# Designing a minibinder against dihydrofolate reductase

The target is dihydrofolate reductase, the enzyme that reduces dihydrofolate to tetrahydrofolate.

Target sequence: MKLALIVAASKNEVIGVNGEIPWHIPEDFKWFKEKTLGHPVIMGRKTWESIGRPLPGRLNIVVSSTMTRGHENIIVVPTLQAGIKLAEEQGAEKAFVIGGERMYHEARPWVNDIYLTQVDTLVEYTAGADVAKFPIRHQFPPVHWRLQSGVKGVTQAERNPGLGYELQHWVRR

The site consists mostly of loops, with parts of helices and a strand, and mixes nonpolar side chains, charged groups and exposed backbone. A 66-residue minibinder meets it with its second and third helices.

Starting design: MSEEEEMEYMKKELEKTKDGGEKREYLYRFFLMNIKLLKKFKKEGDEEDYKRMWKYVKKLFKALKQ

Predicted structure:
């Protein structure tokens, strides 16, 4: 089975502020669905709580050592490795880690593909904000990762008019 | 012959063996939800999502049958 990460990050490597995504890019939601539909998705507890409901058409696996069953349509596992094993047992050829920051970090030894939405903005936040990051250069250095494709766009969303983005697929060298 | 007939066949086959604990019952319910989603994609003419979900439903069937 292959393991991938899928993530949207700002130019300053922010993926969330106070449990929320600091932009609205419908094209990224479409990209996310196109990549993940029909595959298991693996997430940490904070990401599950932020989504608030199971993603349709995907086996939702939540990694937590302390969480009891929080919803009838998710599976809680104690570790990332247990989540990967569960996906394999269900016959998955590919599974996606969809966040958050800790899960992306823990997944590094097993990841072969990164689906990165590079959002063309710098995210500002106040001191004391709960900020989640994806430190791309440190975790996935270009010497070991090759950009296989990139598609640039500008969102048509009213909330972020003119916001640029690039849908990138990185593969391990 | 038809994909709808295959769906009903798979549902009936899994009904015979759905007893297998809380985890298996959960995965069977997940399978049924994906059958509903397949029918939605076909009705809406979403061919690409339909094809991906059809493959996924067949993999789930094979895994649950074991």
């Amino acid at each position: 089975m292959k393991l991938a990460l899928i993530v949207a990050a700002s130019k300053n490597e922010v993926i969330g502020v106070n449990g929320e995504i600091p932009w609205h890019i419908p094209e990224d939601f479409k990209w996310f669905k196109e990549k993940t539909l029909g595959h298991p998705v693996i997430m940490g507890r904070k990401t599950w709580e932020s989504i608030g409901r199971p993603l349709p058409g995907r086996l939702n696996i939540v990694v937590s050592s302390t969480m009891t069953r929080g919803h009838e349509n998710i599976i809680v596992v104690p570790t990332l490795q247990a989540g990967i094993k569960l996906a394999e047992e269900q016959g998955a050829e590919k599974a996606f880690v969809i966040g958050g920051e800790r899960m992306y970090h823990e997944a590094r030894p097993w990841v072969n593909d990164i689906y990165l939405t590079q959002v063309d903005t710098l995210v500002e936040y106040t001191a004391g904000a709960d900020v989640a990051k994806f430190p791309i250069r440190h975790q996935f250095p270009p010497v070991h990762w090759r950009l296989q494709s990139g598609v640039k766009g500008v969102t048509q969303a009213e909330r972020n008019p003119g916001l640029g983005y690039e849908l990138q697929h990185w593969v391990r060298r | 012959m038809s994909e709808e007939e295959e769906m009903e066949y798979m549902k009936k086959e899994l009904e015979k063996t759905k007893d297998g604990g809380e985890k298996r019952e959960y995965l069977y319910r997940f399978f049924l939800m994906n059958i509903k989603l397949l029918k939605k994609f076909k009705k809406e003419g979403d061919e690409e999502d339909y094809k991906r979900m059809w493959k996924y439903v067949k993999k789930l069937f094979k895994a649950l049958k074991q």

All structures and outcomes here are computed predictions, untested by experiment. Each design is made from, and compared with, the best so far, called the working design. Changes are always to the binder.

## Design 1: lysine 23 to valine, methionine 33 to arginine, methionine 53 to valine

Lys23 touches target Leu86 and forms a salt bridge with target Glu89. Met33 lies against target Asn73, and Met53 against target Leu37 and Gly57. Is predicted binding weaker or stronger with these changes?

Result: Stronger, and this becomes the working design. Val23 keeps target Leu86 without the salt bridge, Val53 keeps target Leu37, and Arg33 hydrogen-bonds to the backbone of target Glu72. Binder Glu22 and Tyr26 also gain hydrogen bonds to the target's backbone. The helices may sit better, but no single change can be credited.

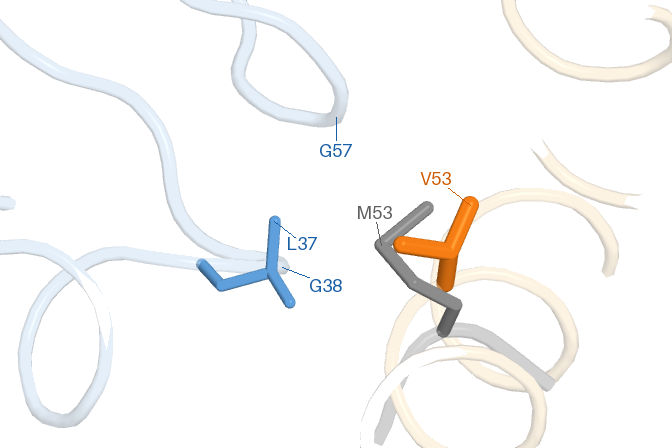
Methionine 53 to valine beside target Leu37, Gly38 and Gly57, with the old side chain gray, the new one orange and target residues blue. These views use one predicted model apiece and draw its polar contacts as dashes; the discussion ignores those that don't recur across predictions.

## Design 2: arginine 52 to aspartate, lysine 59 to leucine

Arg52 hydrogen-bonds to the backbone of target Glu34 and Leu37 and rests on the latter. Lys59 forms a salt bridge with target Glu93. How do the changes affect the computed favourability of binding?

Result: It drops sharply, leaving no reliable binding pose. Both changes remove positive charge near target glutamates, and either could be responsible.

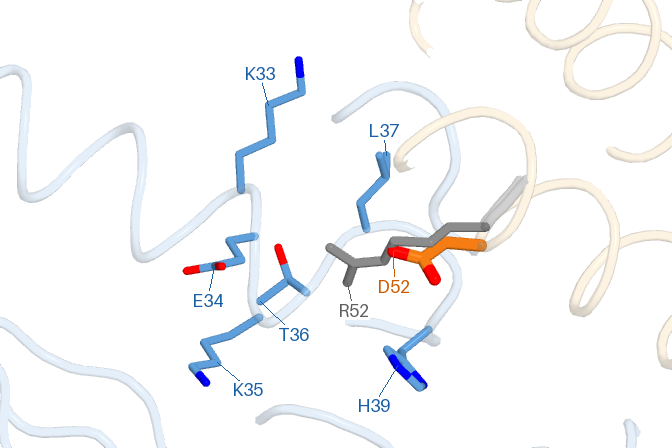
Arginine 52 to aspartate near target Lys33, Glu34 and Leu37.

## Design 3: phenylalanine 30 to tyrosine

Phe30 lies against target Arg58 and Leu59. Is tyrosine expected to compromise the binder's hold?

Result: Yes, severely, and the binder cannot be placed with confidence. Tyrosine adds only a hydroxyl, so this spot probably lacks the room or a hydrogen-bonding partner for it.

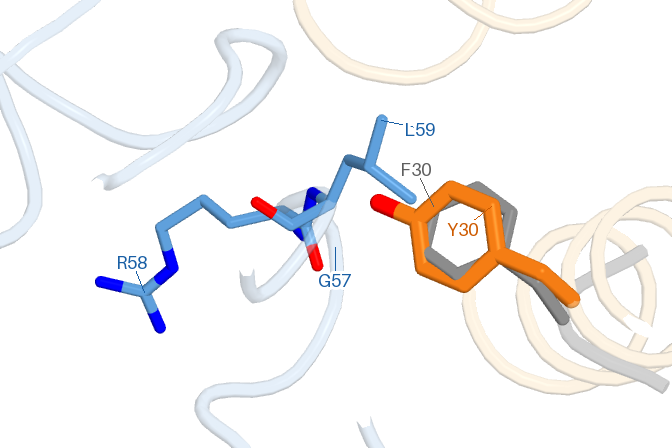
Phenylalanine 30 to tyrosine beside target Gly57, Arg58 and Leu59.

## Design 4: phenylalanine 30 to serine, lysine 59 to arginine, alanine 63 to leucine

Phe30 covers target Arg58 and Leu59, Lys59 pairs with target Glu93, and Ala63 touches target Gln90. Weaker or stronger, as modelled?

Result: Much weaker, with no dependable pose. Losing the ring at 30 is a plausible cause, though the larger side chains at 59 and 63 may contribute.

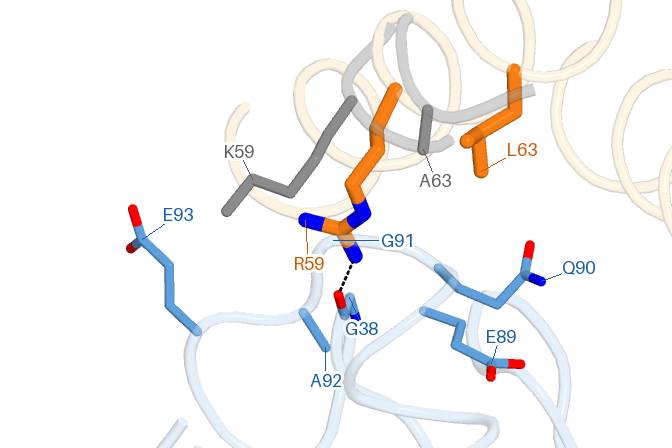
Lysine 59 to arginine and alanine 63 to leucine near target Gln90 and Glu93.

## Design 5: leucine 27 to phenylalanine

Leu27 only grazes target Leu59 and Gln90. What does phenylalanine do to the predicted favourability of binding?

Result: It is essentially unaffected, and leucine stays. The ring meets both target residues more fully, but binder Val23 loses target Leu86 and binder Phe30 loses target Leu59. The gains and losses may cancel.

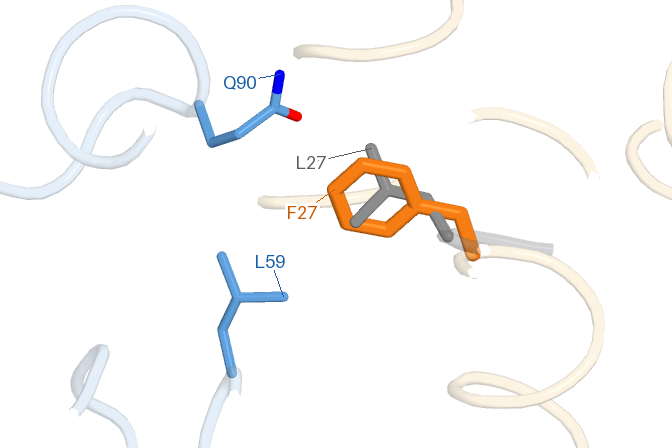
Leucine 27 to phenylalanine beside target Leu59 and Gln90.

## Design 6: leucine 27 to histidine, asparagine 34 to glutamate

Leu27 brushes target Leu59 and Gln90, while Asn34 hydrogen-bonds to the backbone of target Gly57. Would these changes likely loosen the modelled hold?

Result: Yes, greatly, and the pose becomes uncertain. Histidine brings polarity to a partly nonpolar patch, and charged glutamate cannot donate a hydrogen bond as asparagine can. Either might explain the loss.

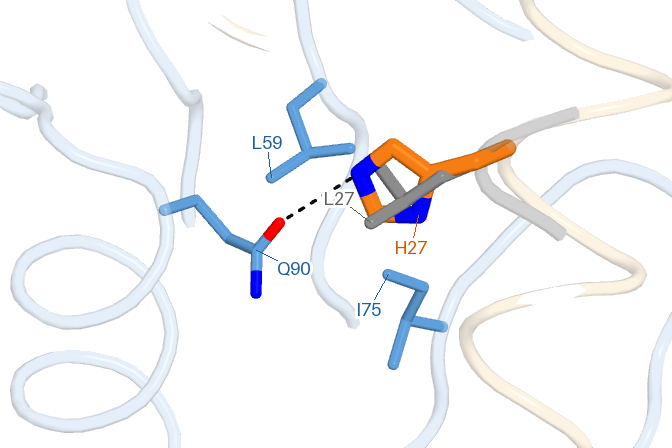
Leucine 27 to histidine near target Leu59, Ile75 and Gln90.

## Design 7: glutamate 22 to aspartate, arginine 33 to tyrosine

Glu22 lies against target Arg69 and Gly70, forming a salt bridge with the first and a hydrogen bond to the backbone of the second. Arg33 bonds to the backbone of target Glu72. Should predicted binding be weaker or stronger?

Result: Far weaker, with no convincing placement. Aspartate may be too short to reach its partners, or the tyrosine ring may fit poorly.

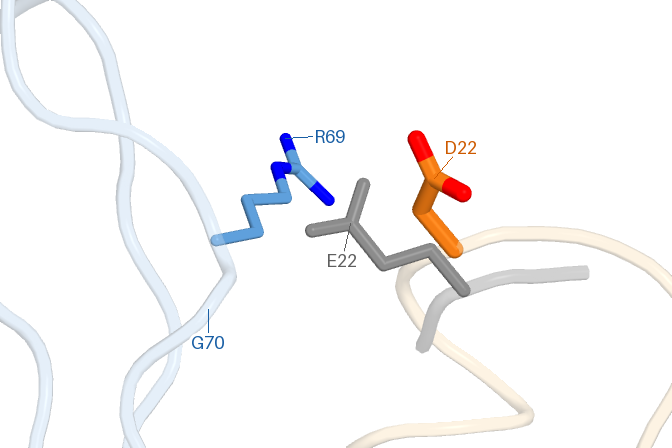
Glutamate 22 to aspartate beside target Arg69 and Gly70.

## Design 8: leucine 27 to threonine, aspartate 49 to tyrosine, lysine 59 to arginine

Leu27 lightly touches target Leu59 and Gln90. Asp49 pairs with target Lys33 and contacts target Leu37, and Lys59 pairs with target Glu93. How does the computed favourability of binding respond?

Result: It falls steeply, and no trustworthy pose emerges. Tyrosine cannot form aspartate's salt bridge, and threonine offers less nonpolar surface than leucine. Arg59 also appears in design 4, but is never tested alone, so the cause stays open.

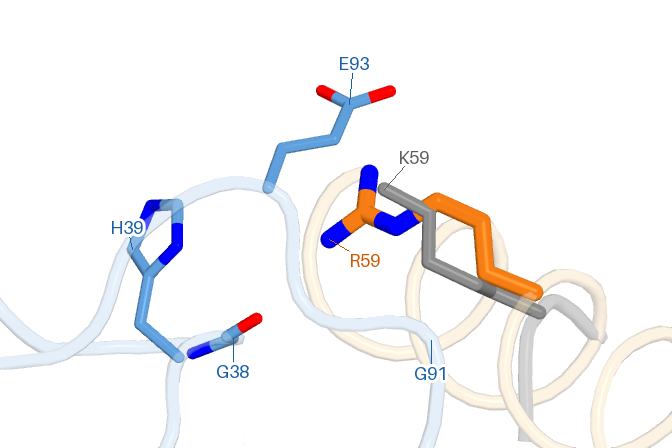
Lysine 59 to arginine near target Gly38, His39, Gly91 and Glu93.

## Design 9: arginine 33 to leucine

Arg33 hydrogen-bonds to the backbone of target Glu72. Is leucine likely to compromise the predicted hold?

Result: Unlikely; it stays about the same, and arginine is kept. Leu33 rests on target Asn73, while binder Glu22 and Asn34 lose their hydrogen bonds to the target's backbone. Arginine's bond appears dispensable, perhaps because packing can replace it.

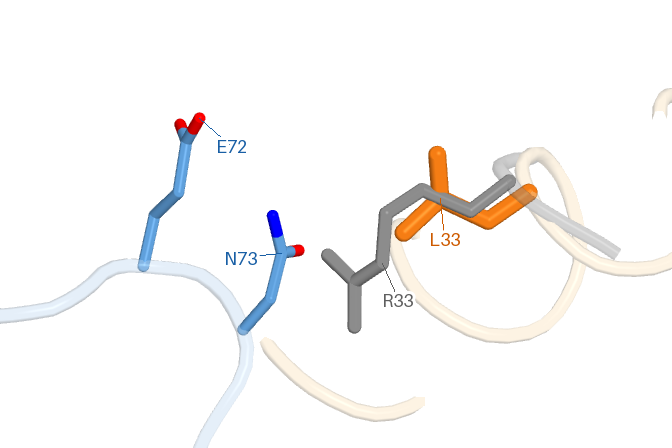
Arginine 33 to leucine beside target Glu72 and Asn73.

## Design 10: leucine 60 to isoleucine

Leu60 sits against target Gln90. Does isoleucine make modelled binding weaker or stronger?

Result: Neither, so leucine remains. Ile60 hardly reaches target Gln90, suggesting that close packing here matters little.

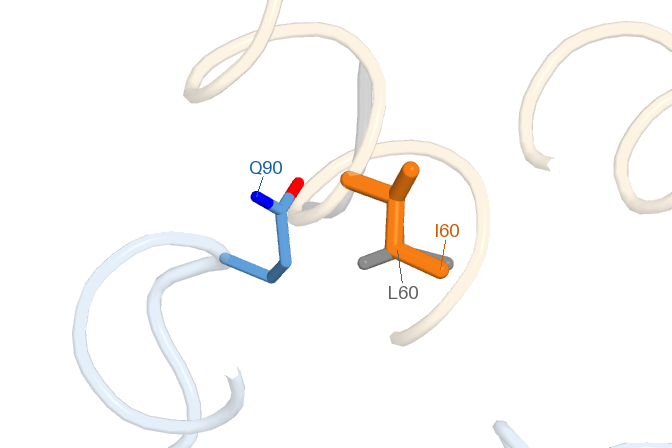
Leucine 60 to isoleucine beside target Gln90.

## Design 11: arginine 52 to lysine

Arg52 bonds to the backbone of target Glu34 and Leu37 and lies against the latter. How does lysine affect the expected favourability of binding?

Result: It barely moves, and the change is not adopted. Lys52 keeps the bond to target Glu34 and the packing on target Leu37. Another long, positive side chain apparently does the same job.

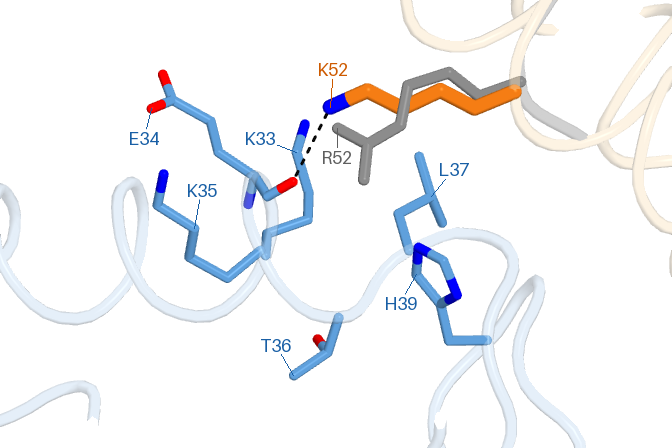
Arginine 52 to lysine near target Glu34 and Leu37.

## Design 12: arginine 29 to lysine, arginine 33 to valine, arginine 52 to serine

Arg29 touches target Glu72, and Arg33 bonds to that residue's backbone. Arg52 engages target Glu34 and Leu37. Would these changes be expected to undermine the hold?

Result: Yes, badly, with no credible pose remaining. Serine probably cannot reach as far as arginine or lysine at 52, although the other changes may share the blame.

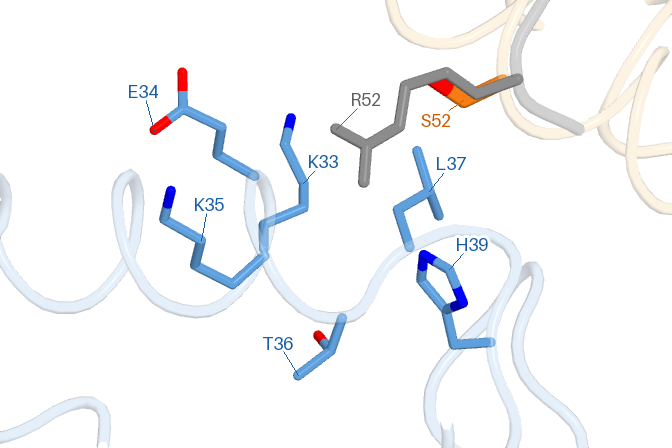
Arginine 52 to serine near target Glu34 and Leu37.

## Design 13: glutamate 22 to arginine, leucine 37 to arginine

Glu22 engages target Arg69 and Gly70, and the binder's Leu37 rests on target Pro56. Weaker or stronger in the prediction?

Result: Much weaker, and the binder's position is unresolved. Arg22 may repel target Arg69, while Arg37 puts a charge at a nonpolar contact. Their effects cannot be separated.

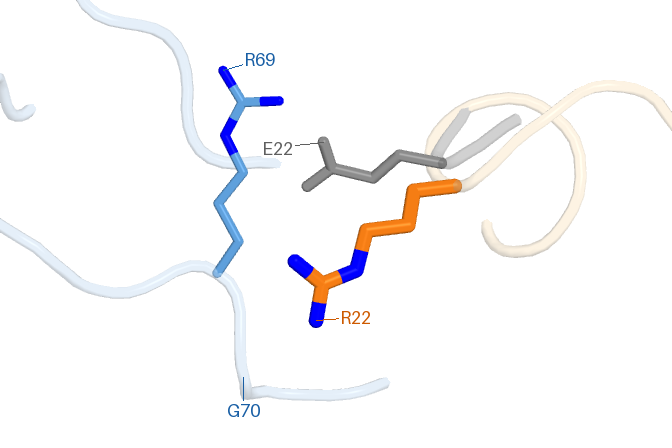
Glutamate 22 to arginine beside target Arg69 and Gly70.

## Design 14: glutamate 22 to proline

Glu22 forms a salt bridge with target Arg69 and bonds to the backbone of target Gly70. What happens to the computed favourability of binding with proline?

Result: It goes down. Pro22 makes no lasting contact, and binder Val23, Arg29 and Asn34 lose contacts too. Proline lacks the carboxylate and constrains the backbone, which may shift this helix.

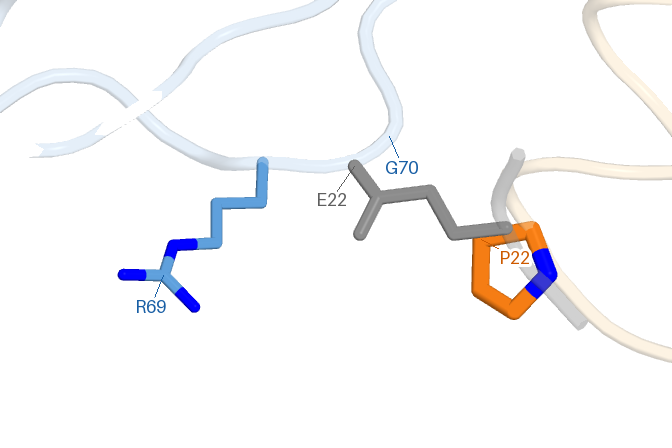
Glutamate 22 to proline beside target Arg69 and Gly70.

## Design 15: arginine 52 to methionine

Arg52 combines packing on target Leu37 with bonds to the backbone there and at target Glu34. Would methionine likely compromise the modelled hold?

Result: Yes, it weakens. Met52 still lies against target Leu37 but forms no hydrogen bonds, and binder Asn34 loses its bond to target Gly57. Length seems to preserve the packing without replacing the charged tip.

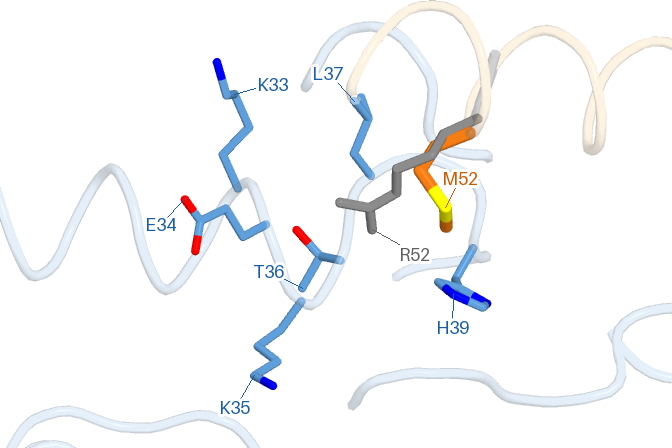
Arginine 52 to methionine near target Glu34 and Leu37.

## Design 16: arginine 52 to asparagine

Arg52 reaches the backbone of target Glu34 and Leu37 while resting on the latter. Is predicted binding weaker or stronger with asparagine?

Result: Far weaker. Asn52 only skims target Leu37 and Gly38, and binder Val23 loses target Leu86. Asparagine can donate hydrogen bonds but seems too short here, giving up most of the packing that methionine retains.

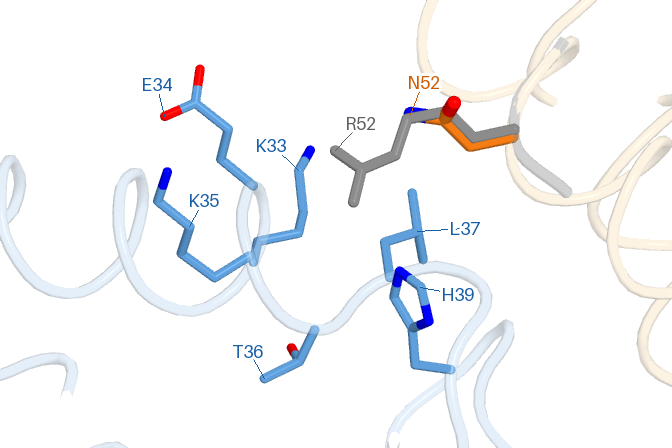
Arginine 52 to asparagine near target Glu34 and Leu37.

## Design 17: tyrosine 56 to methionine

Tyr56 lies across target Gly38, His39, Pro40, Gly57 and Arg58 and hydrogen-bonds to the backbone of target Leu59. How does methionine affect the predicted favourability of binding?

Result: It rises sharply, and this becomes the working design. Met56 touches only target Gly38 and Gly57, and binder Lys59 gains packing on target Glu93. Binder Glu22, Val23 and Tyr26 each lose some contact, so the contacts do not explain the gain. A slimmer, flexible side chain may simply fit between these loops with less strain.

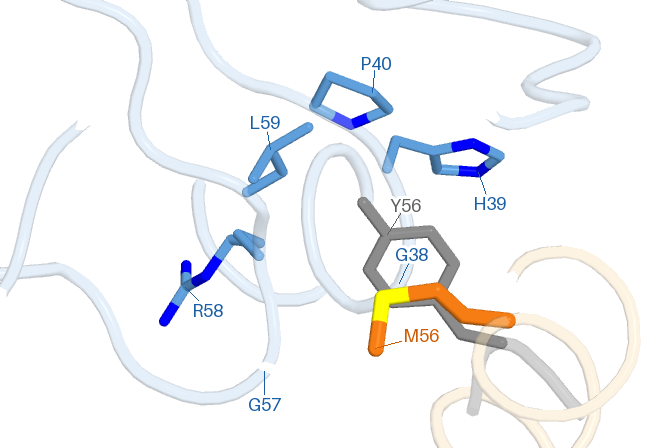
Tyrosine 56 to methionine among target Gly38, His39, Pro40, Gly57, Arg58 and Leu59.

## Design 18: tyrosine 26 to leucine, arginine 52 to lysine

Tyr26 contacts target Leu59 and Glu72 through Ile75, and bonds to the backbone of target Asn73. Arg52 engages target Glu34 and Leu37. Are these changes expected to compromise the hold?

Result: No; the predicted hold tightens, and both are carried forward. Leu26 rests on target Glu72 and Ile75, and Lys52 behaves as in design 11. Binder Arg29 gains a salt bridge with target Glu72, and binder Leu60 contacts target Gln90. Lys52 alone is neutral in an earlier working design, so Leu26 is the likelier contributor, perhaps by letting its neighbours settle closer.

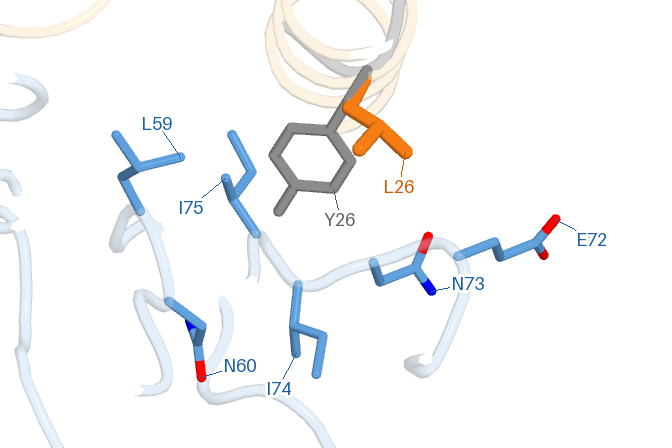
Tyrosine 26 to leucine near target Leu59, Glu72, Asn73 and Ile75.

## The final design

Design 18 is the best overall, with a confidently modelled interface and far stronger predicted binding than the start. It carries the changes to Val23, Leu26, Arg33, Lys52, Val53 and Met56.

Final sequence: MSEEEEMEYMKKELEKTKDGGEVRELLYRFFLRNIKLLKKFKKEGDEEDYKKVWKMVKKLFKALKQ

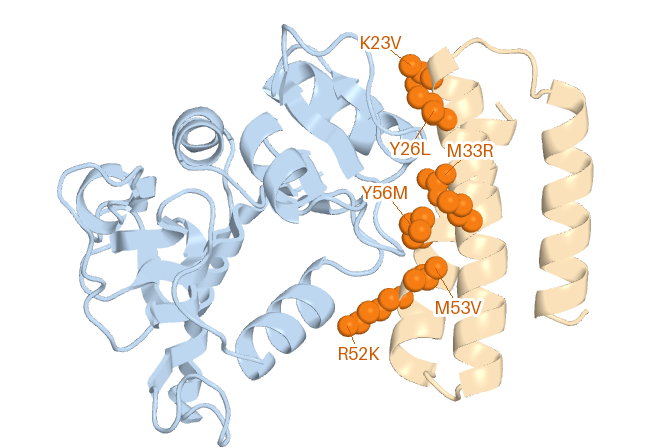
The whole final complex, with the target pale blue, the binder pale orange and side chains that differ from the start as orange spheres.

## What this target wants from a binder

On the binder's second helix, the predictions favour nonpolar side chains: Leu26 against target Glu72 and Ile75, leucine or phenylalanine at 27 by target Leu59 and Gln90, Phe30 on target Arg58 and Leu59, and Leu37 on target Pro56. Binder Arg29 pairs with target Glu72, and position 33, beside target Asn73, accepts arginine or leucine.

On the third helix, they favour methionine over tyrosine at 56, against target Gly38, and a long, positive side chain at 52 that reaches the backbone of target Glu34. Binder Val53 rests on target Leu37, and binder Leu60 and Ala63 on target Gln90. Binder Asp49 pairs with target Lys33, and binder Lys55 and Lys59 with target Glu93, though these salt bridges are not tested singly.

The predictions argue against tyrosine at 30, proline at 22, and short or uncharged side chains at 52. Polar residues at 27 and replacements for Lys59 are suspect, but fare badly only alongside other changes. Overall, fit seems to matter more than breadth of contact, since predicted binding improves in both designs that trade an interface tyrosine for a smaller nonpolar residue.